# Designing a nanobody against RelE, one mutation at a time

The target is a RelE-family toxin from an unclassified Candidatus Omnitrophota bacterium, the toxic half of a toxin–antitoxin pair. The binder is a nanobody, a single antibody domain that reaches its target mainly through three loops, CDR1 to CDR3. All structures and binding outcomes described here are computed, and none has been measured in a laboratory.

Target sequence: MYNLEISPSAFKYLEQLTKKHKNVADRIAYSLDRLRTEPLMGKKLMGELKGLRSLRVGDYRVIYCVVARKILIQVIKIGHRREIYT

Starting nanobody sequence: QVQLVESGGGLVQAGGSLRLSCAASGFTISSAVMHWYRQAPGKEREWVAAIYFSAGLTHYADSVKGRFTISRDNAKNTVYLQMNSLKPEDTAVYYCNVQLFTGDGEPYEYWGQGTQVTVSA

Here is the predicted structure of the unmutated complex.
Amino acid sequence: MYNLEISPSAFKYLEQLTKKHKNVADRIAYSLDRLRTEPLMGKKLMGELKGLRSLRVGDYRVIYCVVARKILIQVIKIGHRREIYT
Amino acid sequence: QVQLVESGGGLVQAGGSLRLSCAASGFTISSAVMHWYRQAPGKEREWVAAIYFSAGLTHYADSVKGRFTISRDNAKNTVYLQMNSLKPEDTAVYYCNVQLFTGDGEPYEYWGQGTQVTVSA
Repeated sequence: MYNLEISPSAFKYLEQLTKKHKNVADRIAYSLDRLRTEPLMGKKLMGELKGLRSLRVGDYRVIYCVVARKILIQVIKIGHRREIYT
Repeated sequence: QVQLVESGGGLVQAGGSLRLSCAASGFTISSAVMHWYRQAPGKEREWVAAIYFSAGLTHYADSVKGRFTISRDNAKNTVYLQMNSLKPEDTAVYYCNVQLFTGDGEPYEYWGQGTQVTVSA
């Protein structure tokens, strides 16, 4: 089972979602917990984002990488699909 | 059967402390986000704090930051809310809450019956 590290920006975004969109925040949290046993379930990203993965949660995206040597998932960013790459 | 049972409420003087407990049964709290809410008379239910699975991530409403601490004991399947420096405006019924997912479908939402906290001036 992998450990999760969550970036300050992703942490803050999730806090804001909990306040305004509890159901979305809870579903994102559920999907993050699944990554701990299924670290590769997000799609590989290409080009400048090579080495990262994107997990789809409804209209939201979780950008993360897997550090297999450390049995670790690093959550880089959480955002709405329309805004995640801006 | 999923159940959430809150306890530990009571009457306390301003500046005092209380610890609330939420005993969960029918699911494992380490795989879910556990919430505390509160509702004062004549007001809407308001979110207080959240704790995310076993990773130890916690979020708080601005009105309670620095005074309240959410924690869990996975072995006892219980979530806690340590409330310090209590104020009369903290007077409310406190509720434990969870949403449980079984995949991509709609989650099932569960609430406890609540525990009363009364803070006297």

Residues are numbered sequentially along each chain. In the starting model, the nanobody sits mostly on the target's helices, a surface where greasy patches alternate with charged side chains. From CDR2, binder Y52 rests on target L14 and A29 and hydrogen-bonds to T18, while L57 and H59 reach F11. CDR1 supplies H35, which lies against target K22 and D26 and hydrogen-bonds to D26. In CDR3, F101 covers target D26, R27 and Y30. Salt bridges surround this core: binder D62 with target K19, K65 with E15, and E109 with K22. K65 also sits close to the like-charged K19.

Each trial below changes the working design, meaning the best one so far. A mutation is kept only if the result ranks better.

## Trial 1: H35Y

The mutation replaces the CDR1 histidine with tyrosine, and the design ranks far worse. In the working design, H35 touches target K22 and D26 and hydrogen-bonds to D26. With Y35, the model no longer settles on a reliable way of docking the two proteins, so there are no new contacts to interpret. Tyrosine is larger than histidine, and the extra bulk may not fit here. H35 stays.

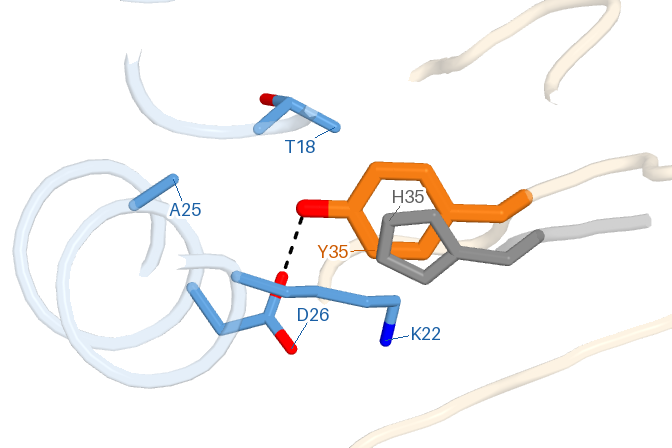
Close-up of H35Y near target residues T18, K22, A25 and D26, with the old side chain gray, the new one orange and the target blue. Only one of the repeated predictions is pictured each time, with dashes for its possible hydrogen bonds; the text follows the consensus of the predictions, so the two can differ.

## Trial 2: Y52F

This mutation removes only the hydroxyl group from the CDR2 tyrosine. Predicted affinity is essentially unchanged, so the working design keeps Y52. F52 still rests on target L14 and A29, but the hydrogen bond to T18 is gone. The likely reading is that the aromatic ring matters more here than the hydroxyl.

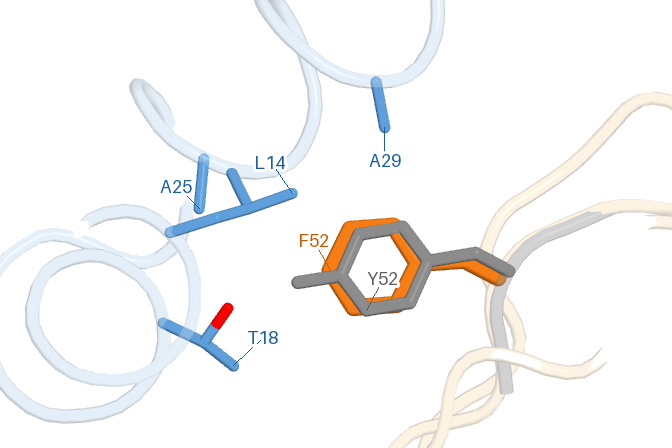
Close-up of Y52F near target residues L14, T18, A25 and A29.

## Trial 3: F101V

Here the CDR3 phenylalanine becomes valine, and the modelled interaction gets much weaker. F101 lies across target D26, R27 and Y30; V101 leaves the model without a dependable docked arrangement. Valine is smaller and has no aromatic ring, so it probably cannot cover the same patch. The mutation is dropped.

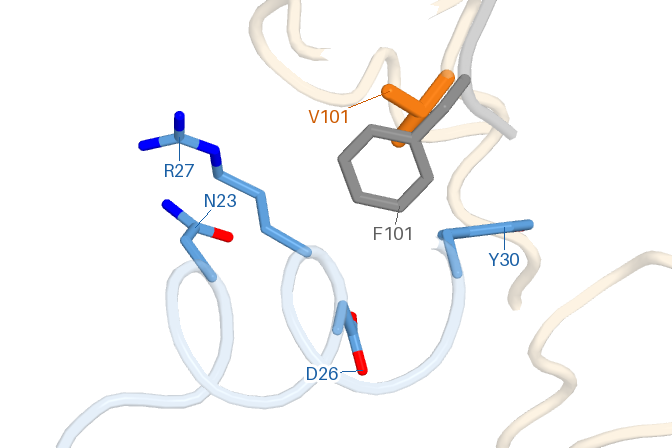
Close-up of F101V near target residues N23, D26, R27 and Y30.

## Trial 4: T102M

Next door in CDR3, threonine gives way to the longer, greasier methionine. The design ranks about level with the working design, which stays as it is. T102 only grazes target Y30, and M102 finds no lasting contact at all. The backbone of neighbouring binder residue G103 also loses a hydrogen bond to Y30, with no visible penalty. This side chain seems to contribute little to the interface.

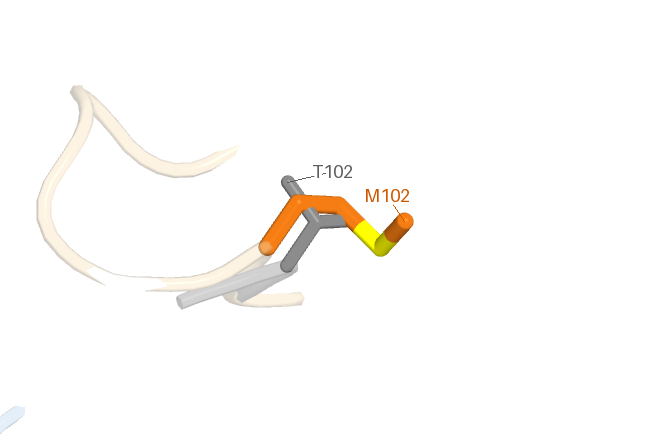
Close-up of T102M, with no target residue close enough to be drawn.

## Trial 5: H59Y

The mutation swaps a CDR2 histidine for tyrosine and is predicted to boost binding. H59 already rests on target F11, L14 and E15. Y59 keeps all three contacts, and its side chain adds a hydrogen bond to the backbone of F11. Binder F53 also picks up a contact with target L32. A side chain that is both aromatic and polar appears to suit this mixed patch. H59Y is carried forward, and the working design now has Y59.

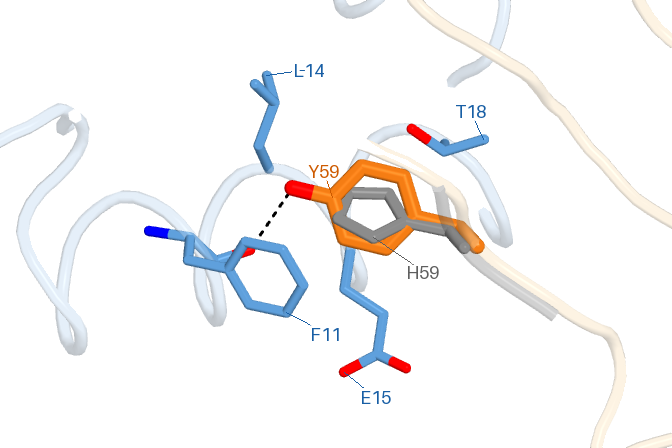
Close-up of H59Y near target residues F11, L14, E15 and T18.

## Trial 6: Y52V

Position 52 changes again, this time to valine, and predicted affinity decreases sharply. Y52 contacts target L14 and A29 and hydrogen-bonds to T18; V52 keeps only A29. Binder F53 loses its contacts with target L4, A29 and L32, while the backbone of binder S54 gains a hydrogen bond to R36. Since phenylalanine was tolerated here, the missing ring is a likelier culprit than the missing hydroxyl. Y52 is retained.

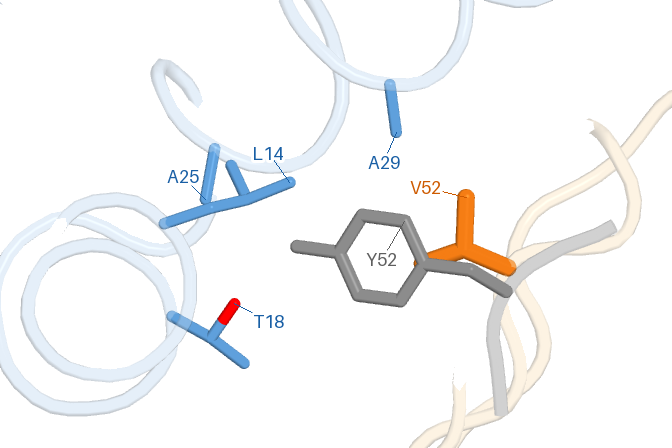
Close-up of Y52V near target residues L14, T18, A25 and A29.

## Trial 7: H35S

With serine at position 35, the design ranks worse, though the drop is smaller than with tyrosine. H35's contacts with target K22 and D26 and its hydrogen bond to D26 give way to a single hydrogen bond to K22. Other binder residues partly compensate: V33 now touches D26, W47 reaches K22 and Y52 hydrogen-bonds to D26. Against that, F53 loses L4 and L32, and N97 loses its hydrogen bond to K22. Serine is probably too small to fill histidine's place. The working design keeps H35.

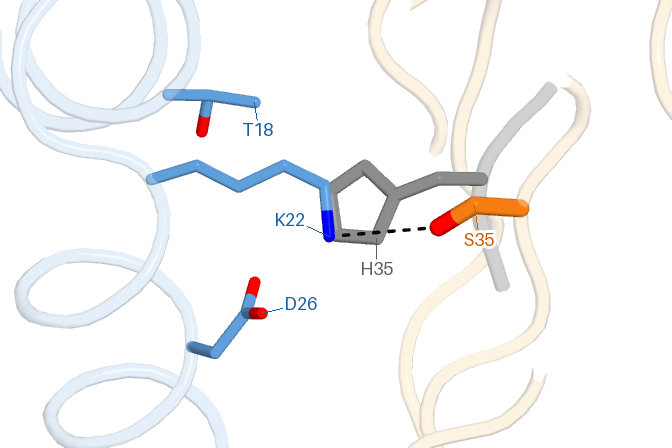
Close-up of H35S near target residues T18, K22 and D26.

## Trial 8: G56W

The smallest residue becomes the largest as CDR2 glycine turns into tryptophan. Predicted binding barely moves, and G56 stays. The glycine only brushes target F11, and the tryptophan only brushes L4. Its large aromatic surface apparently finds nothing substantial to cover, so the added size brings no benefit.

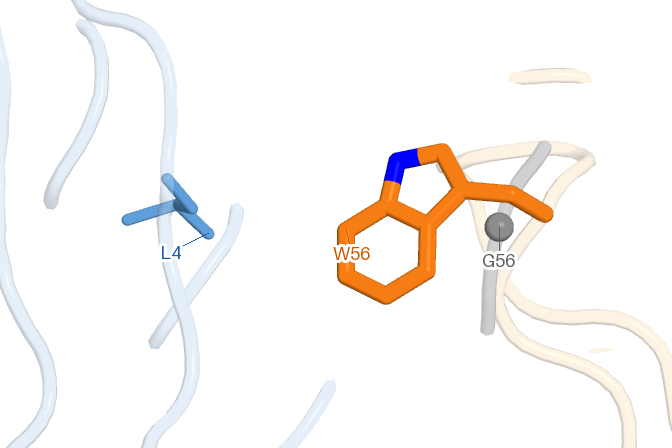
Close-up of G56W near target residue L4.

## Trial 9: V33S

A greasy CDR1 valine is exchanged for a small, polar serine, and the design ranks better. The direct contacts hardly explain it, because both side chains make only light contact with target D26 and A29. Elsewhere, binder Y52 gains a contact with target T18, while F53 loses one with A29. One possible reason is that serine's polarity is a better match for the charged D26 nearby. V33S joins H59Y in the working design.

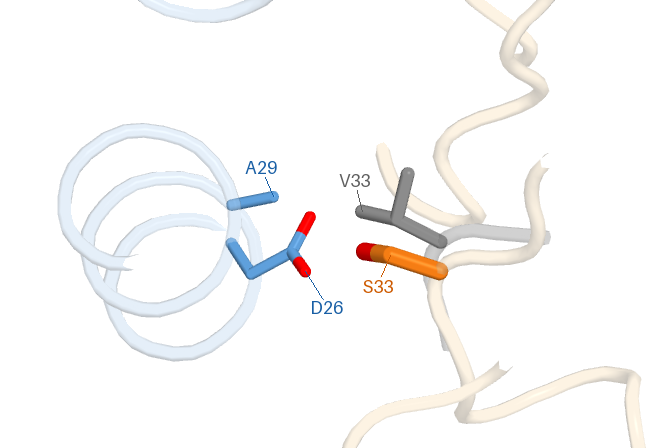
Close-up of V33S near target residues D26 and A29.

## Trial 10: Y59W

Tryptophan takes the place of the tyrosine introduced at position 59, and the design ranks far worse. W59 still rests on target F11, L14 and E15, but the hydrogen bond to the F11 backbone disappears. Binder H35 also loses its contact with D26, while F53 regains one with A29. The original histidine lacked that hydrogen bond too, so its loss alone may not account for so large a drop; tryptophan's greater size may add to the problem. Y59 remains.

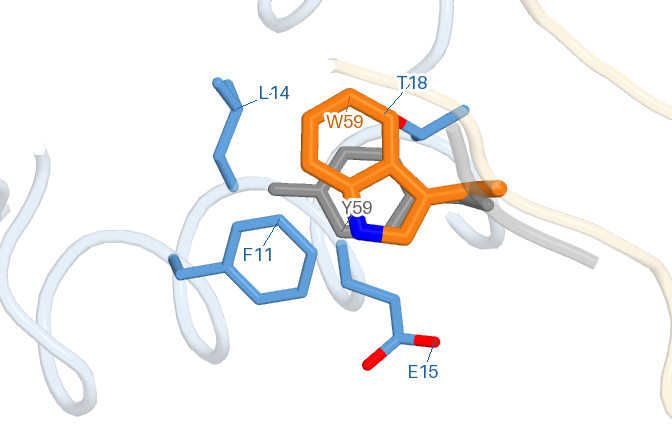
Close-up of Y59W near target residues F11, L14, E15 and T18.

## Trial 11: F101V

This repeats an earlier mutation, now with Y59 and S33 in place. It again diminishes predicted binding severely. F101 covers target D26, R27 and Y30 as before, and with V101 the model once more fails to find a docking it can trust. The improved surroundings do not compensate for the smaller, non-aromatic side chain. The working design keeps F101.

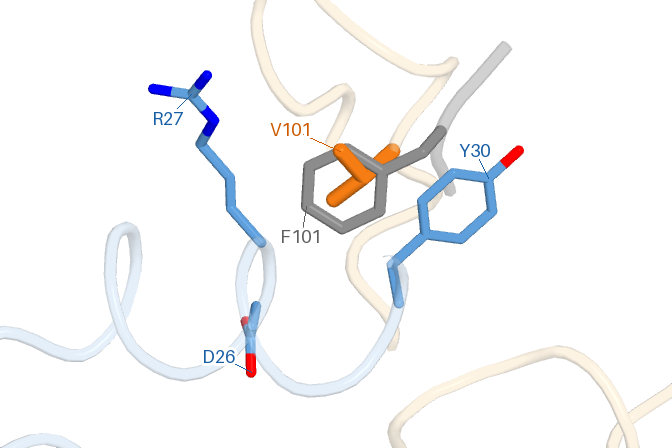
Close-up of F101V near target residues D26, R27 and Y30.

## Trial 12: S54K

A small CDR2 serine becomes a long, positively charged lysine, and the modelled interaction gets far weaker. The side chain of S54 hydrogen-bonds to the backbone of target A29 and D33 and also touches L32. K54 merely grazes D33 and R36, although F53 gains a contact with A29. Placing a positive charge beside the positively charged R36 is a plausible cause. S54 is kept.

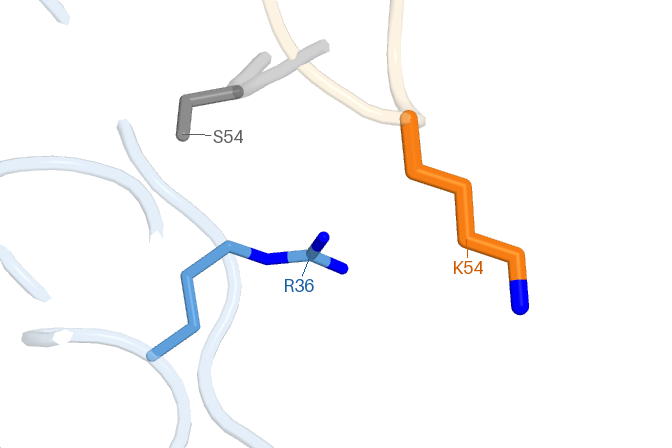
Close-up of S54K near target residue R36, with the old binder laid onto the new pose.

## Trial 13: T102I

Position 102 is tested again, with isoleucine replacing threonine. Predicted affinity holds steady, and the working design does not change. The slight touch between T102 and target Y30 vanishes, and I102 makes no lasting contact. As with methionine, a greasier side chain offers no gain, probably because it has too little target surface within reach.

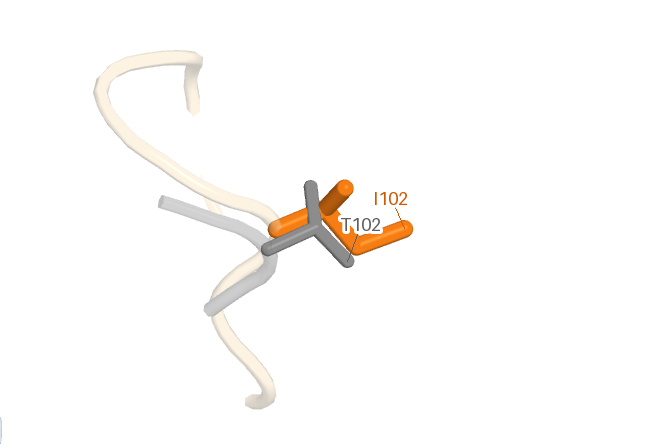
Close-up of T102I, with no target residue close enough to be drawn.

## Trial 14: Y52V

Valine returns to position 52 in the updated design, which again ranks far worse. Y52 now rests on target L14, T18 and A29 and hydrogen-bonds to T18. V52 holds on to none of this. The result agrees with the earlier attempt: a small, non-aromatic side chain seems unable to replace the ring. Y52 stays.

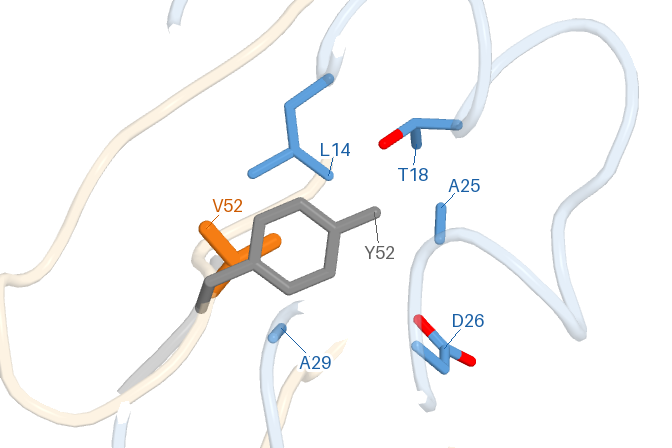
Close-up of Y52V near target residues L14, T18, A25, D26 and A29.

## Trial 15: S54F

Serine 54 is replaced by phenylalanine, which is bulky but uncharged. The design ranks about the same, so S54 remains. F54 gives up the hydrogen bonds to the backbone of target A29 and D33, along with the contact with L32, and only skims R36. Lysine lost the same contacts and fared far worse, which suggests that its charge, more than the lost contacts, did the damage.

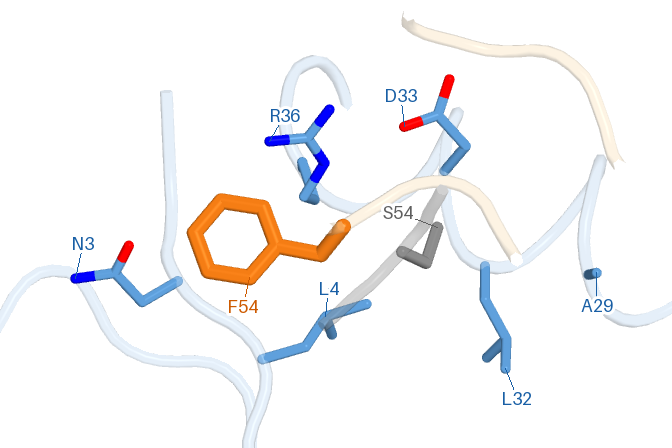
Close-up of S54F near target residues N3, L4, A29, L32, D33 and R36.

## Trial 16: G105N

In CDR3, glycine becomes asparagine, with no real shift in predicted binding. The backbone of residue 105 hydrogen-bonds to target R27 both before and after. Because that bond does not involve the side chain, the swap leaves it intact, and asparagine's polar group adds no recorded contact. G105 is retained.

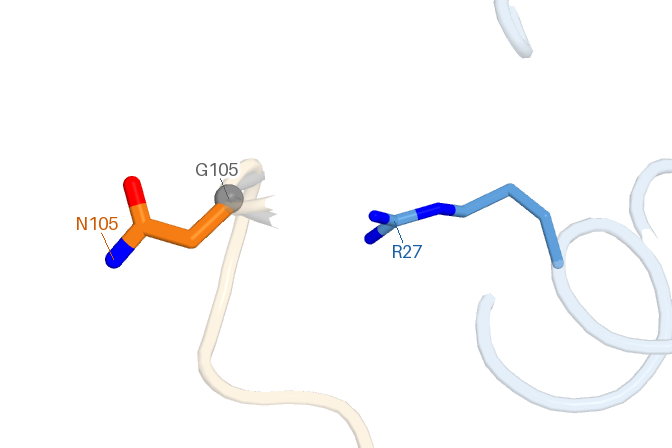
Close-up of G105N near target residue R27.

## Trial 17: F53P

The mutation turns a CDR2 phenylalanine into proline, and predicted affinity increases. The contacts do not show why: F53 rests on target D33, and so does P53. At most, the result suggests that a large aromatic side chain is not needed beside this charged residue. F53P is carried forward alongside H59Y and V33S.

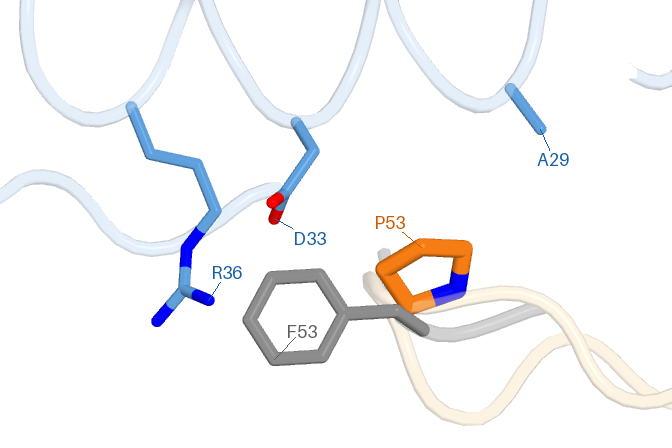
Close-up of F53P near target residues A29, D33 and R36.

## Trial 18: Y59N

Asparagine replaces tyrosine at position 59, and the design ranks worse. N59 hydrogen-bonds to the backbone of target E15 and still touches that residue, but it loses F11 and L14. Binder K65 also loses its salt bridge with E15. Y52 trades A29 for F11, and Q99 gains a contact with N23. Asparagine is polar but lacks an aromatic ring, so it probably cannot cover the greasy part of this patch. Y59 stays.

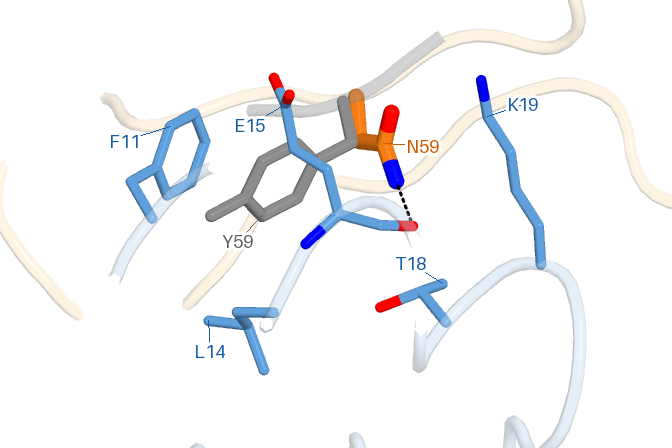
Close-up of Y59N near target residues F11, L14, E15, T18 and K19.

## The final design

The best design overall is the one from trial 17, which carries V33S, F53P and H59Y. It is predicted to bind far better than the starting nanobody, and its modelled interface is confident.

Final nanobody sequence: QVQLVESGGGLVQAGGSLRLSCAASGFTISSASMHWYRQAPGKEREWVAAIYPSAGLTYYADSVKGRFTISRDNAKNTVYLQMNSLKPEDTAVYYCNVQLFTGDGEPYEYWGQGTQVTVSA

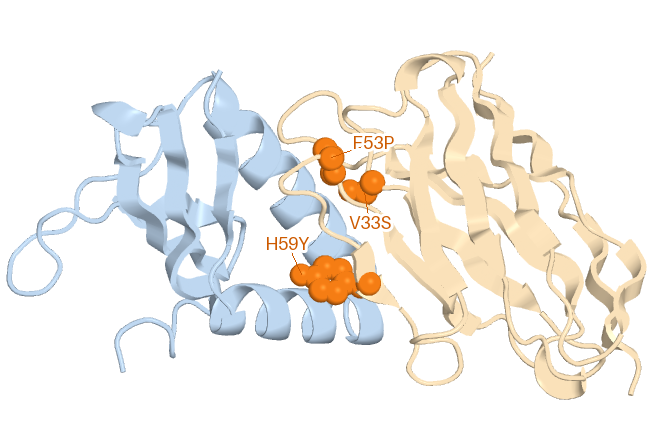
The whole final complex, with the target pale blue, the binder pale orange and the side chains changed from the start shown as orange spheres.

## What this target wants from a binder

The predictions favor aromatic side chains at three binder positions. Position 52 should carry tyrosine or phenylalanine to cover target L14 and A29; valine fails twice. Position 101 favors phenylalanine over valine against D26, R27 and Y30. Position 59 does best with tyrosine, which combines a ring over F11 and L14 with a hydrogen bond to the F11 backbone. Histidine is weaker there, asparagine loses the greasy contacts, and tryptophan is a poor substitute.

At position 35, histidine outperforms both the larger tyrosine and the smaller serine beside K22 and D26. Serine at 33 and proline at 53 are each predicted to help, though the contacts give little explanation for either. Position 54 accepts serine or phenylalanine, but a positive charge near R36 is best avoided. Positions 56, 102 and 105 tolerate the changes tried, so they offer freedom more than affinity.

The salt bridges from D62, K65 and E109 remain in the final model. They match the target's charges sensibly, but no trial mutates them, so their importance is still an open question.